Client: My target has a tryptophan on the surface of a strand, flanked by an arginine and an isoleucine, and my antibody's light chain sits against it. The target is a Nudix hydrolase domain-containing protein from a Patescibacteria group bacterium. I'd like to learn what this site rewards. Here are the sequences, with residues counted straight along each chain rather than by an antibody scheme.

Target: MKSHFVCAIIWRISPETSEFEFLVVDYRSTNPKSGQVSELQTKFPGGMNRVPDEPVGVTLQREILEETYLACLPDSIEIWKREIGEHTKYGFLIGTQDCRGELRTEVLNDKGDELSPPRWVPAATLGRELFHGHQGVYLAACRELGIFD

Starting antibody, VH and VL: VH: DVQLQESGPSLVKPSQTLSLTCSVTGDIDILSYQSWIRKFPGNRLEYMGYVDYDGSTYYNPSLKSRISITRDTSKNQYYLDLNSVTTEDTATYYCANTRRGYWGQGTLVTVSA VL: DIVLTQSPATLSVTPGNSVSLSCRASQSVENSLHWYQQKSHESPRLLIKFLRVRVSGIPSRFSGSGSGTDFTLSINSVETEDFGMYFCQQSTFEGFTFGGGTKLEIK

Co-folded model of the target and the binder:
Amino acid sequence: MKSHFVCAIIWRISPETSEFEFLVVDYRSTNPKSGQVSELQTKFPGGMNRVPDEPVGVTLQREILEETYLACLPDSIEIWKREIGEHTKYGFLIGTQDCRGELRTEVLNDKGDELSPPRWVPAATLGRELFHGHQGVYLAACRELGIFD
Amino acid sequence: DVQLQESGPSLVKPSQTLSLTCSVTGDIDILSYQSWIRKFPGNRLEYMGYVDYDGSTYYNPSLKSRISITRDTSKNQYYLDLNSVTTEDTATYYCANTRRGYWGQGTLVTVSA
Amino acid sequence: DIVLTQSPATLSVTPGNSVSLSCRASQSVENSLHWYQQKSHESPRLLIKFLRVRVSGIPSRFSGSGSGTDFTLSINSVETEDFGMYFCQQSTFEGFTFGGGTKLEIK
Repeated sequence: MKSHFVCAIIWRISPETSEFEFLVVDYRSTNPKSGQVSELQTKFPGGMNRVPDEPVGVTLQREILEETYLACLPDSIEIWKREIGEHTKYGFLIGTQDCRGELRTEVLNDKGDELSPPRWVPAATLGRELFHGHQGVYLAACRELGIFD
Repeated sequence: DVQLQESGPSLVKPSQTLSLTCSVTGDIDILSYQSWIRKFPGNRLEYMGYVDYDGSTYYNPSLKSRISITRDTSKNQYYLDLNSVTTEDTATYYCANTRRGYWGQGTLVTVSA
Repeated sequence: DIVLTQSPATLSVTPGNSVSLSCRASQSVENSLHWYQQKSHESPRLLIKFLRVRVSGIPSRFSGSGSGTDFTLSINSVETEDFGMYFCQQSTFEGFTFGGGTKLEIK
């Protein structure tokens, strides 16, 4: 059964520092059977398709809206792709010039899973705290923006 | 790599429809769009419009009544139709993915009686 | 529509000298300002995207700067291969527009 995961690397040039910044969320999951709570993980916004035939762009817009409250145009750059059997993971780069709305300020809770309000982090230093599973797409985003040239 | 190539007539009579094809080969982003741009004599560039990955379109308001951009995803081809042309539509026409900076070679179309 | 005004219309330079090309927008384009080079009989070539991000393969003598409505393309130590037209381009919700161009020619 075909499935896909998307993550959104939402970027800006900081109005205060003129440095590139990426938008991240902090995530903590709870195992529904054991009750064990994961370590807090800093991640890019994203998620899975909800139905097998969901278009990738629909998944992308929905996950950004739900996790950040931003409404972004489906006008993004695919910077990362990984195929694992019938599952495909995508990373998309999106500038704030293509987004509208105010960032979420409240914590979201869903079945014991906790998602902190989104926050801007300097892109050049984010790798130190970023969830290891997002390191590949993070480096791809930095390359696309010329950050570590 | 991605390659783009324009094809179509080099001469069109006034009041006719200008029809061009853009053929795309290579590894295309799944959420990509394809644009049409033209360069007039005198080196002025005009962005004409695009068709998105889901078939949505954007058209320059100055052309909105005359332009149609469509696609055939099975052939990886993109089409420009510009109705009711005049000599002022004489230009070099490019297909492009401007987000990635991929451009075709351009095709000169002359509108002349 | 957002109007992009480029100046000067023509800029003559001796190779080895540095130049700055100006682009002004009629309203803010935020980070969506890009620079192209076009030589005679060639397609436009993207140099700089999103104000200051150099495209892969573009020499480091090219750089972009500015904010909001006022933008500059700088070329340090111009080389003879740099001749041609230079265009700024914006890509906001208002649509995509190009500036009128600056011709860079050898003095």

Consultant: That tryptophan is Trp11, between Arg12 and Ile13. VL covers this strand, while VH lies mostly over a stretch running from Asp75 to Glu78 and a helix around Gly57. Every structure and every outcome we discuss is computed, not measured. Each mutant is compared with the incumbent, the best design so far.

Client: Start with VH Ser32Val. What does the serine do?

Consultant: Ser32 has no steady contact with the target. Even so, predicted affinity is much lower for the mutant, and the incumbent stays. The model settles on no reliable placement, so there are no new contacts to read, and the old ones don't explain the drop.

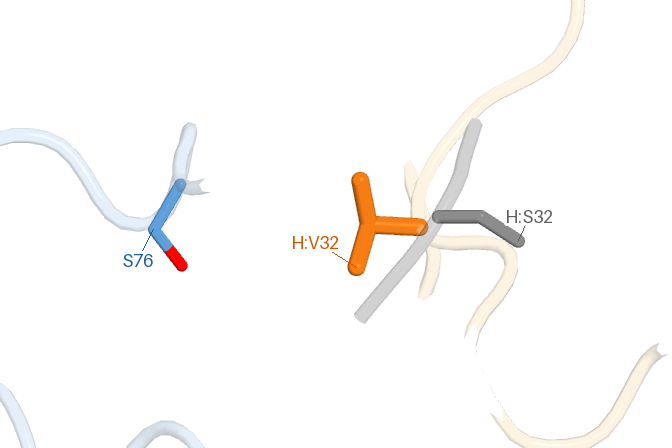
VH Ser32Val beside the target's Ser76, with the old side chain in gray, the new one in orange and the target's residues in blue. Throughout, dashed lines are the polar contacts of just the one model drawn; the text follows the consensus of the predictions, so the two can differ.

Client: Next, a double mutant: VH Arg100Ala with VL Glu30Gln.

Consultant: Arg100 forms a salt bridge with the target's Glu144 and hydrogen-bonds to the backbone of Glu78. Glu30 packs against Gln97. With both changed, predicted binding is greatly reduced, and the incumbent is kept. Again the model gives no dependable pose. Alanine cannot form Arg100's salt bridge, which may matter, but the pair can't tell us how much each mutation contributes.

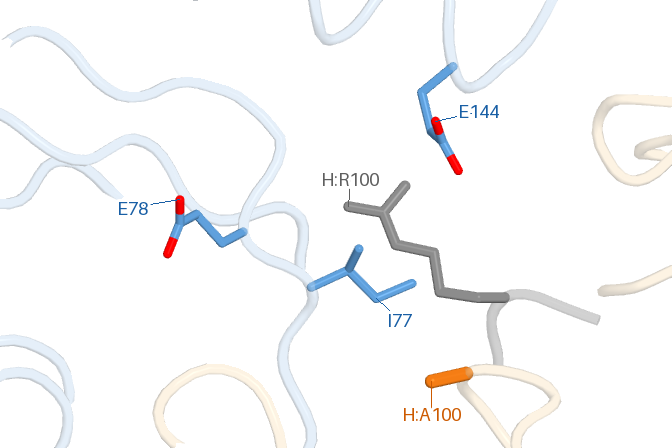
VH Arg100Ala, with the target's Ile77, Glu78 and Glu144.

Client: And VL Asn31Arg, close to the tryptophan?

Consultant: Asn31 rests on Trp11 and Ile13. With arginine there, the modelled interaction gets much weaker, so asparagine stays. No trustworthy arrangement emerges for the mutant. One plausible reason is charge: the new arginine would sit near the target's own Arg12.

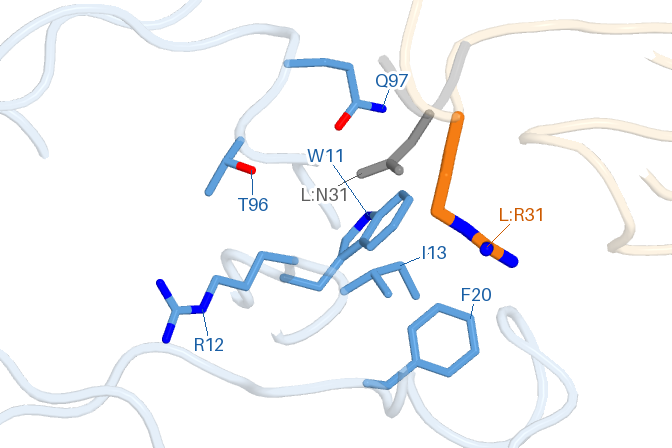
VL Asn31Arg, with the target's Trp11, Arg12, Ile13, Phe20, Thr96 and Gln97.

Client: What about VH Arg99Lys together with VL Ser32Gly?

Consultant: Arg99 packs on Asp75 and Ile77, pairs with Asp75 in a salt bridge and hydrogen-bonds to the backbone of Ser76. VL Ser32 only grazes Gln97. The double mutant has much higher predicted affinity and becomes the incumbent, carrying both mutations forward.

Lys99 now forms salt bridges with both Asp75 and Asp98 and still packs on Ile77, though the bond to Ser76 is gone. Gly32 touches Gln97 as lightly as before. Elsewhere, VH Asp29 gains a hydrogen bond to the backbone of Glu78, and VL Glu30 gains bonds to Thr96 and to the backbone of Gln97. A positive charge shared between two acids may help, but the two mutations' effects can't be separated.

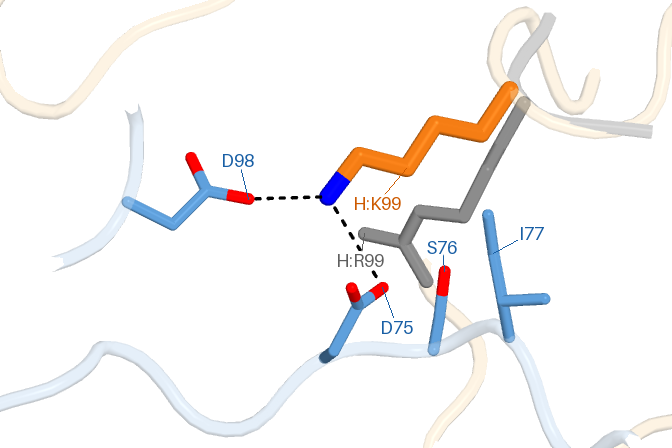
VH Arg99Lys, with the target's Asp75, Ser76, Ile77 and Asp98.

Client: Does VH Ser32Val behave differently in this new background?

Consultant: Ser32 still has no steady contact here. Predicted binding is reduced, though less drastically than in the first background, and serine remains. Val32 makes no steady contact either, but Asp29 loses its hydrogen bond to the backbone of Glu78. Perhaps the bulkier valine disturbs its own loop.

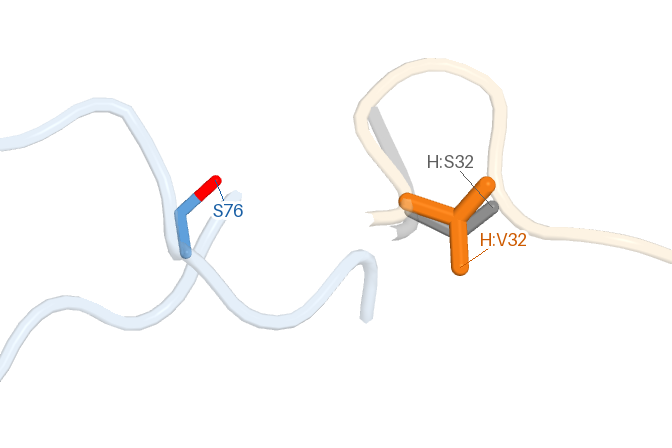
VH Ser32Val in the newer background, with the target's Ser76.

Client: Back to the tryptophan: VL Asn31Phe, an aromatic ring for an aromatic neighbour?

Consultant: In the incumbent, Asn31 packs on Trp11 and hydrogen-bonds to Thr96 and Gln97. For the phenylalanine mutant, the modelled interaction is far weaker, so it is not adopted. Phe31 does cover more of the strand, packing on Trp11, Arg12 and Ile13. But its hydrogen bonds are gone, as are those of Glu30 to Thr96 and Gln97 and a salt bridge from VL Glu94 to the target's Arg100. The likely reason is that added hydrophobic contact doesn't repay the lost polar ones.

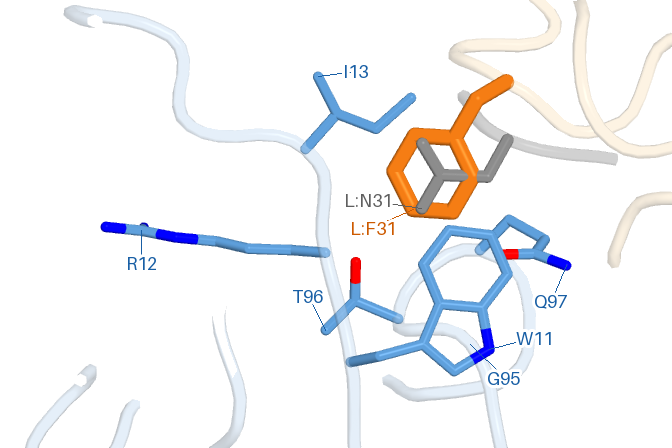
VL Asn31Phe, with the target's Trp11, Arg12, Ile13, Gly95, Thr96 and Gln97.

Client: VL Phe50Arg is also near Trp11. How does it do?

Consultant: Phe50 packs on Trp11 and Ile77. Replacing it with arginine brings a large drop in predicted affinity, and phenylalanine is retained. The model finds no convincing pose to inspect. A charged side chain is probably a poor substitute for an aromatic one against two hydrophobic residues.

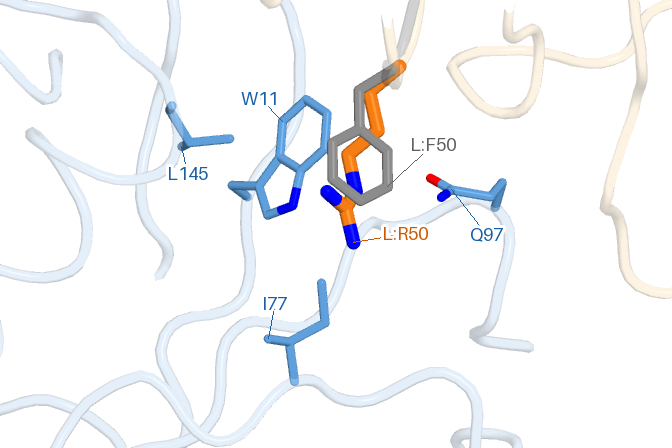
VL Phe50Arg, with the target's Trp11, Ile77, Gln97 and Leu145.

Client: Now VL Gly32Tyr, at a position we've already changed.

Consultant: Gly32 makes only slight contact with Gln97. Tyrosine leaves predicted binding greatly reduced, so glycine stays. The mutant's placement is too uncertain to yield contacts. Size is the likely problem, since tyrosine is far larger than the glycine or serine modelled there before.

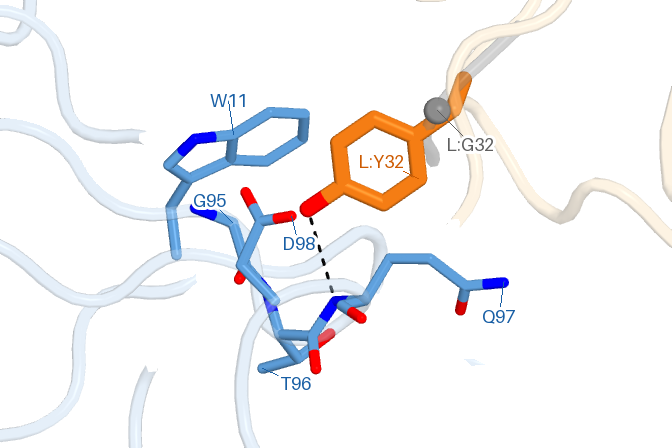
VL Gly32Tyr, with the target's Trp11, Gly95, Thr96, Gln97 and Asp98.

Client: Let's take VH Arg100 on its own: Arg100Leu.

Consultant: The arginine has the same role as at the start, a salt bridge with Glu144 and a hydrogen bond to the backbone of Glu78. Leucine makes the modelled interaction much weaker, and the incumbent holds. Leu100 packs on Ile77 but makes neither polar contact. Nearby, Asp29 lets go of Glu78 and pairs with the target's Lys81, while VH Ser32 picks up a bond to the backbone of Ser76. Leucine has no charge to offer Glu144, which probably explains much of the loss.

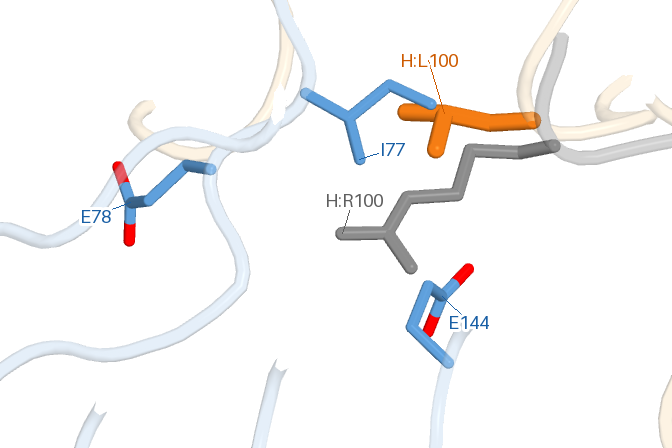
VH Arg100Leu, with the target's Ile77, Glu78 and Glu144.

Client: Another try at VL 31: Asn31Gln.

Consultant: Asn31 packs on Trp11 and bonds to Thr96 and Gln97, as before. With glutamine, predicted affinity is higher, and this mutant is the new incumbent. Gln31 keeps those contacts, extends its packing to Arg12 and Ile13, and adds a hydrogen bond to the backbone of Ile13. VL Arg52 also now packs on Phe20. Glutamine has the same amide group on a longer side chain, so extra reach without lost polarity is a reasonable explanation.

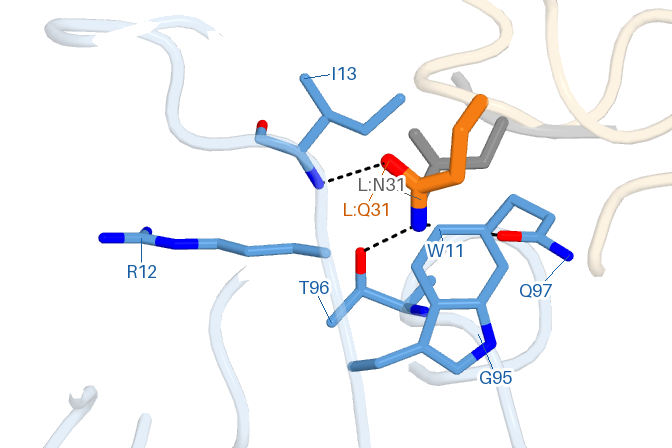
VL Asn31Gln, with the target's Trp11, Arg12, Ile13, Gly95, Thr96 and Gln97.

Client: Then a VL pair, Arg52Gly and Phe93Leu.

Consultant: Arg52 packs on Ile13 and Phe20 and hydrogen-bonds to the backbone of Ser18. Phe93 packs on Leu73, Asp98, Cys99 and the target's Arg100, and shares a backbone-to-backbone hydrogen bond with Gln97. Together the mutations reduce predicted binding, and neither is kept. Gly52 has no steady contact, whereas Leu93 touches everything Phe93 did. That hints at the missing arginine side chain, but the pair doesn't prove it.

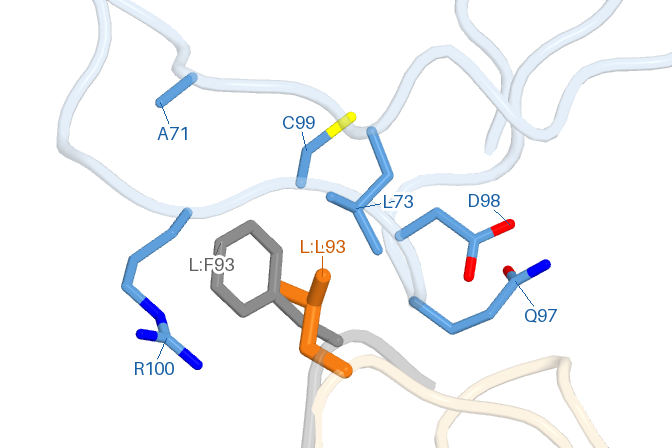
VL Phe93Leu, with the target's Ala71, Leu73, Gln97, Asp98, Cys99 and Arg100.

Client: And VL Phe93Lys alone?

Consultant: Phe93 has the contacts just described. Lysine gives a weaker modelled interaction, so phenylalanine stays. Lys93 keeps the backbone bond to Gln97 and the packing on Leu73, Cys99 and Arg100, and gains a bond to the backbone of Cys99. It no longer packs on Asp98, and Gln31 loses its bond to the backbone of Ile13. Placing a positive charge beside the target's Arg100 may be part of the cost.

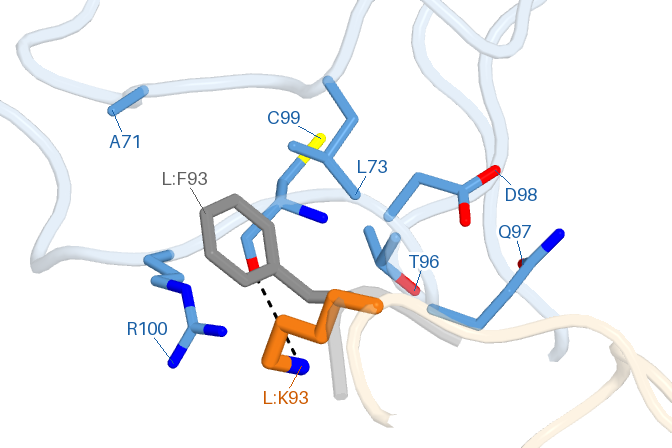
VL Phe93Lys, with the target's Ala71, Leu73, Thr96, Gln97, Asp98, Cys99 and Arg100.

Client: Over to VH: Tyr33Ala takes away a large side chain.

Consultant: Tyr33 packs on Asp75. Without it, predicted binding is improved, and the alanine mutant takes over as incumbent. Ala33 still packs on Asp75 and now makes a hydrogen bond to it through its own backbone. VH Tyr53 gains a bond to the backbone of Val58, and Gln31 now packs on Gln97. Perhaps losing the bulk lets the backbone make that bond.

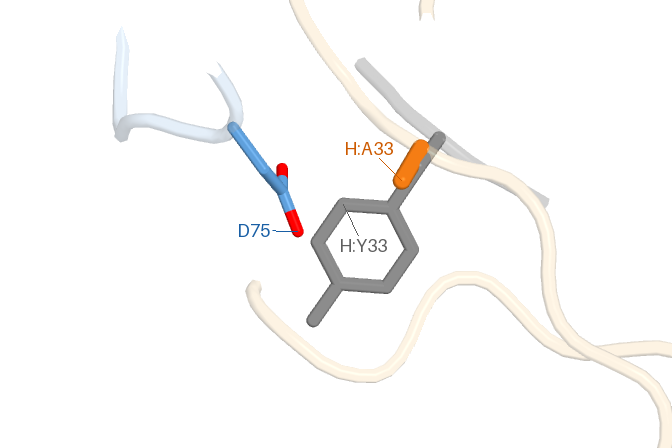
VH Tyr33Ala, with the target's Asp75.

Client: Next, VL Arg52Met with Phe93Trp.

Consultant: Arg52 and Phe93 keep the roles I described earlier. Predicted binding is essentially unchanged, so neither mutation is carried forward. Met52 still packs on Ile13 and Phe20 but loses the bond to Ser18. Trp93 keeps Phe93's contacts and reaches Ala71 and Cys72 as well. Meanwhile Gln31 stops packing on Gln97, VL Leu51 leaves Ile13, and Glu94 loses its salt bridge with Arg100. Gains and losses may cancel out.

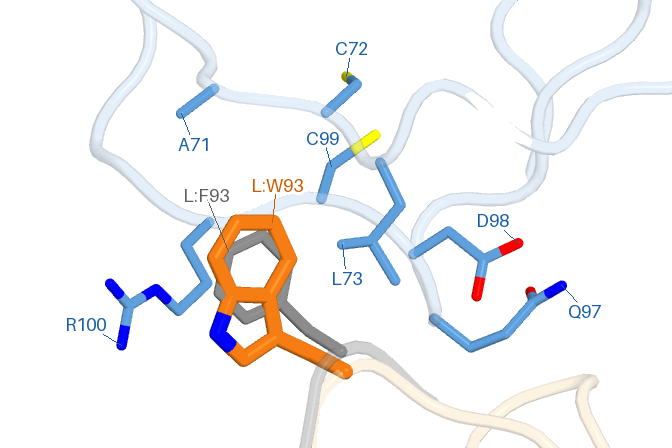
VL Phe93Trp, from the pair with Arg52Met, with the target's Ala71, Cys72, Leu73, Gln97, Asp98, Cys99 and Arg100.

Client: How about VL Thr92Asn?

Consultant: Thr92 packs on Gln97. The mutant and the incumbent come out level in predicted affinity, and threonine stays. Asn92 packs on Gln97 too. Phe93 gains contact with Cys72, while Glu30 loses its bond to Thr96 and Gln31 its packing on Gln97. One small polar residue replaces another, which fits the flat result.

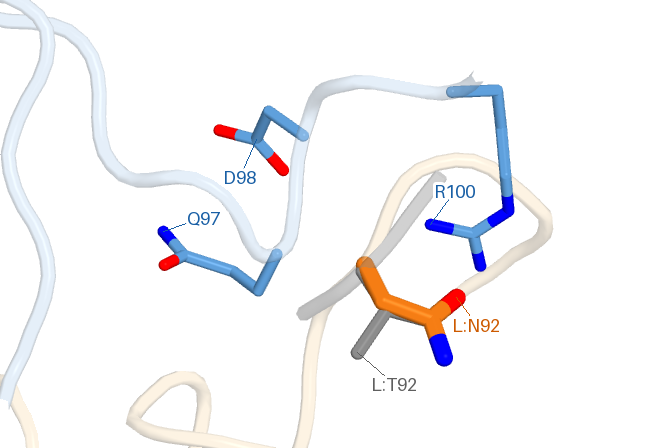
VL Thr92Asn, with the target's Gln97, Asp98 and Arg100.

Client: Try VH Ser32Ala alongside VL Phe93Trp.

Consultant: Ser32 now lightly brushes Asp75, and Phe93 is as before. This pair makes no real difference to the modelled interaction, and the incumbent stands. Ala32 brushes Asp75 just as lightly. Trp93 again adds Ala71 and Cys72 and keeps its backbone bond, though it gives up Asp98. Gln31 loses its packing on Gln97, and Asp29 sits close to the like-charged Glu78. Small alanine seems tolerable where valine was not, within the limits of a paired test.

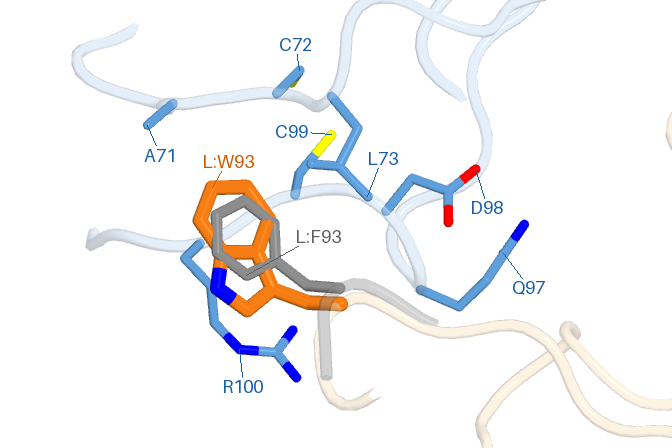
VL Phe93Trp, from the pair with VH Ser32Ala, with the target's Ala71, Cys72, Leu73, Gln97, Asp98, Cys99 and Arg100.

Client: And VL Phe50Gly with Ser91Lys?

Consultant: Phe50 packs on Trp11 and Ile77, while Ser91 barely reaches Gln97 and Asp98. The double mutant has far lower predicted affinity and is set aside. Gly50 only skims Trp11 and Ile13. Lys91 forms a salt bridge with Asp98, but VH Lys99 loses its own with Asp75, keeping a hydrogen bond to that residue's backbone, and Glu30 loses Thr96. The missing aromatic ring is a likely contributor, though the pair can't isolate it.

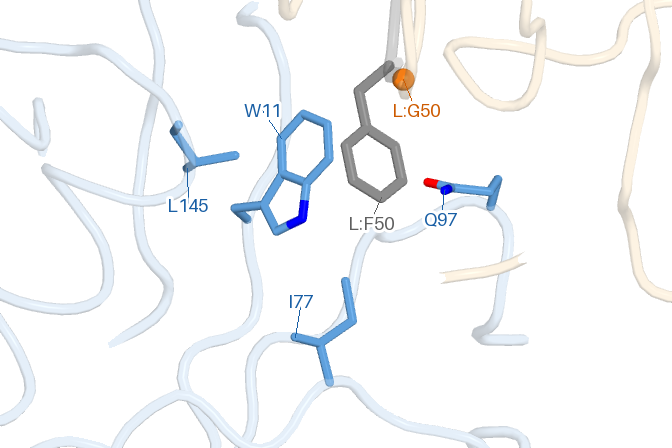
VL Phe50Gly, with the target's Trp11, Ile77, Gln97 and Leu145.

Client: So which design comes out on top?

Consultant: The Tyr33Ala mutant. It carries VH Tyr33Ala and Arg99Lys with VL Asn31Gln and Ser32Gly, and its predicted affinity is far higher than the starting antibody's. Whether it really binds is unknown.

Final antibody, VH and VL: VH: DVQLQESGPSLVKPSQTLSLTCSVTGDIDILSAQSWIRKFPGNRLEYMGYVDYDGSTYYNPSLKSRISITRDTSKNQYYLDLNSVTTEDTATYYCANTKRGYWGQGTLVTVSA VL: DIVLTQSPATLSVTPGNSVSLSCRASQSVEQGLHWYQQKSHESPRLLIKFLRVRVSGIPSRFSGSGSGTDFTLSINSVETEDFGMYFCQQSTFEGFTFGGGTKLEIK

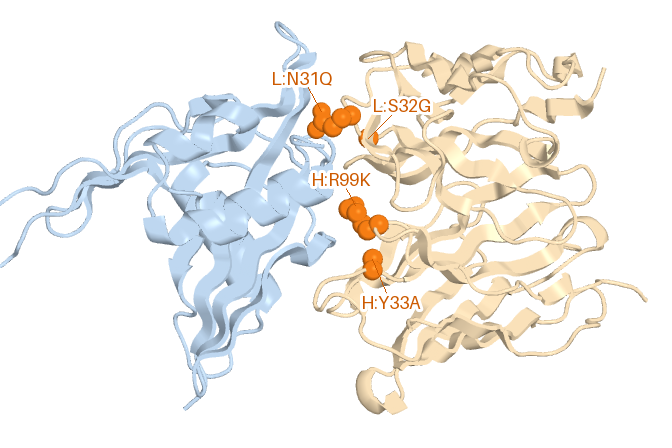
The whole final complex, with the target in pale blue, the antibody in pale orange and the side chains that differ from the start as orange spheres.

Client: What does this target want from a binder, then?

Consultant: By Trp11, the predictions favor a polar side chain with reach at VL 31. Glutamine does better than asparagine, while phenylalanine and arginine both do much worse. Next to it, keep VL 50 aromatic: arginine fails there, and glycine fails as part of a pair. Keep VL 32 small, since tyrosine is costly.

On the acidic side, VH 100 should stay arginine to meet Glu144 and Glu78. Leucine alone shows the cost of losing it. Lysine at VH 99 suits Asp75 and Asp98, although its benefit was only seen together with VL Ser32Gly. At VH 33, alanine is preferred to tyrosine, and at VH 32 valine is best avoided.

The edges are more forgiving. VL 93 favors an aromatic residue over lysine; tryptophan matches phenylalanine only in paired tests, and leucine's effect is unresolved. VL 52 should keep a side chain that covers Ile13 and Phe20, a lesson that also rests on pairs. VL 92 accepts threonine or asparagine. Overall, the predictions favor matching the acids with positive charge and keeping Trp11 covered, without giving up the hydrogen bonds around it.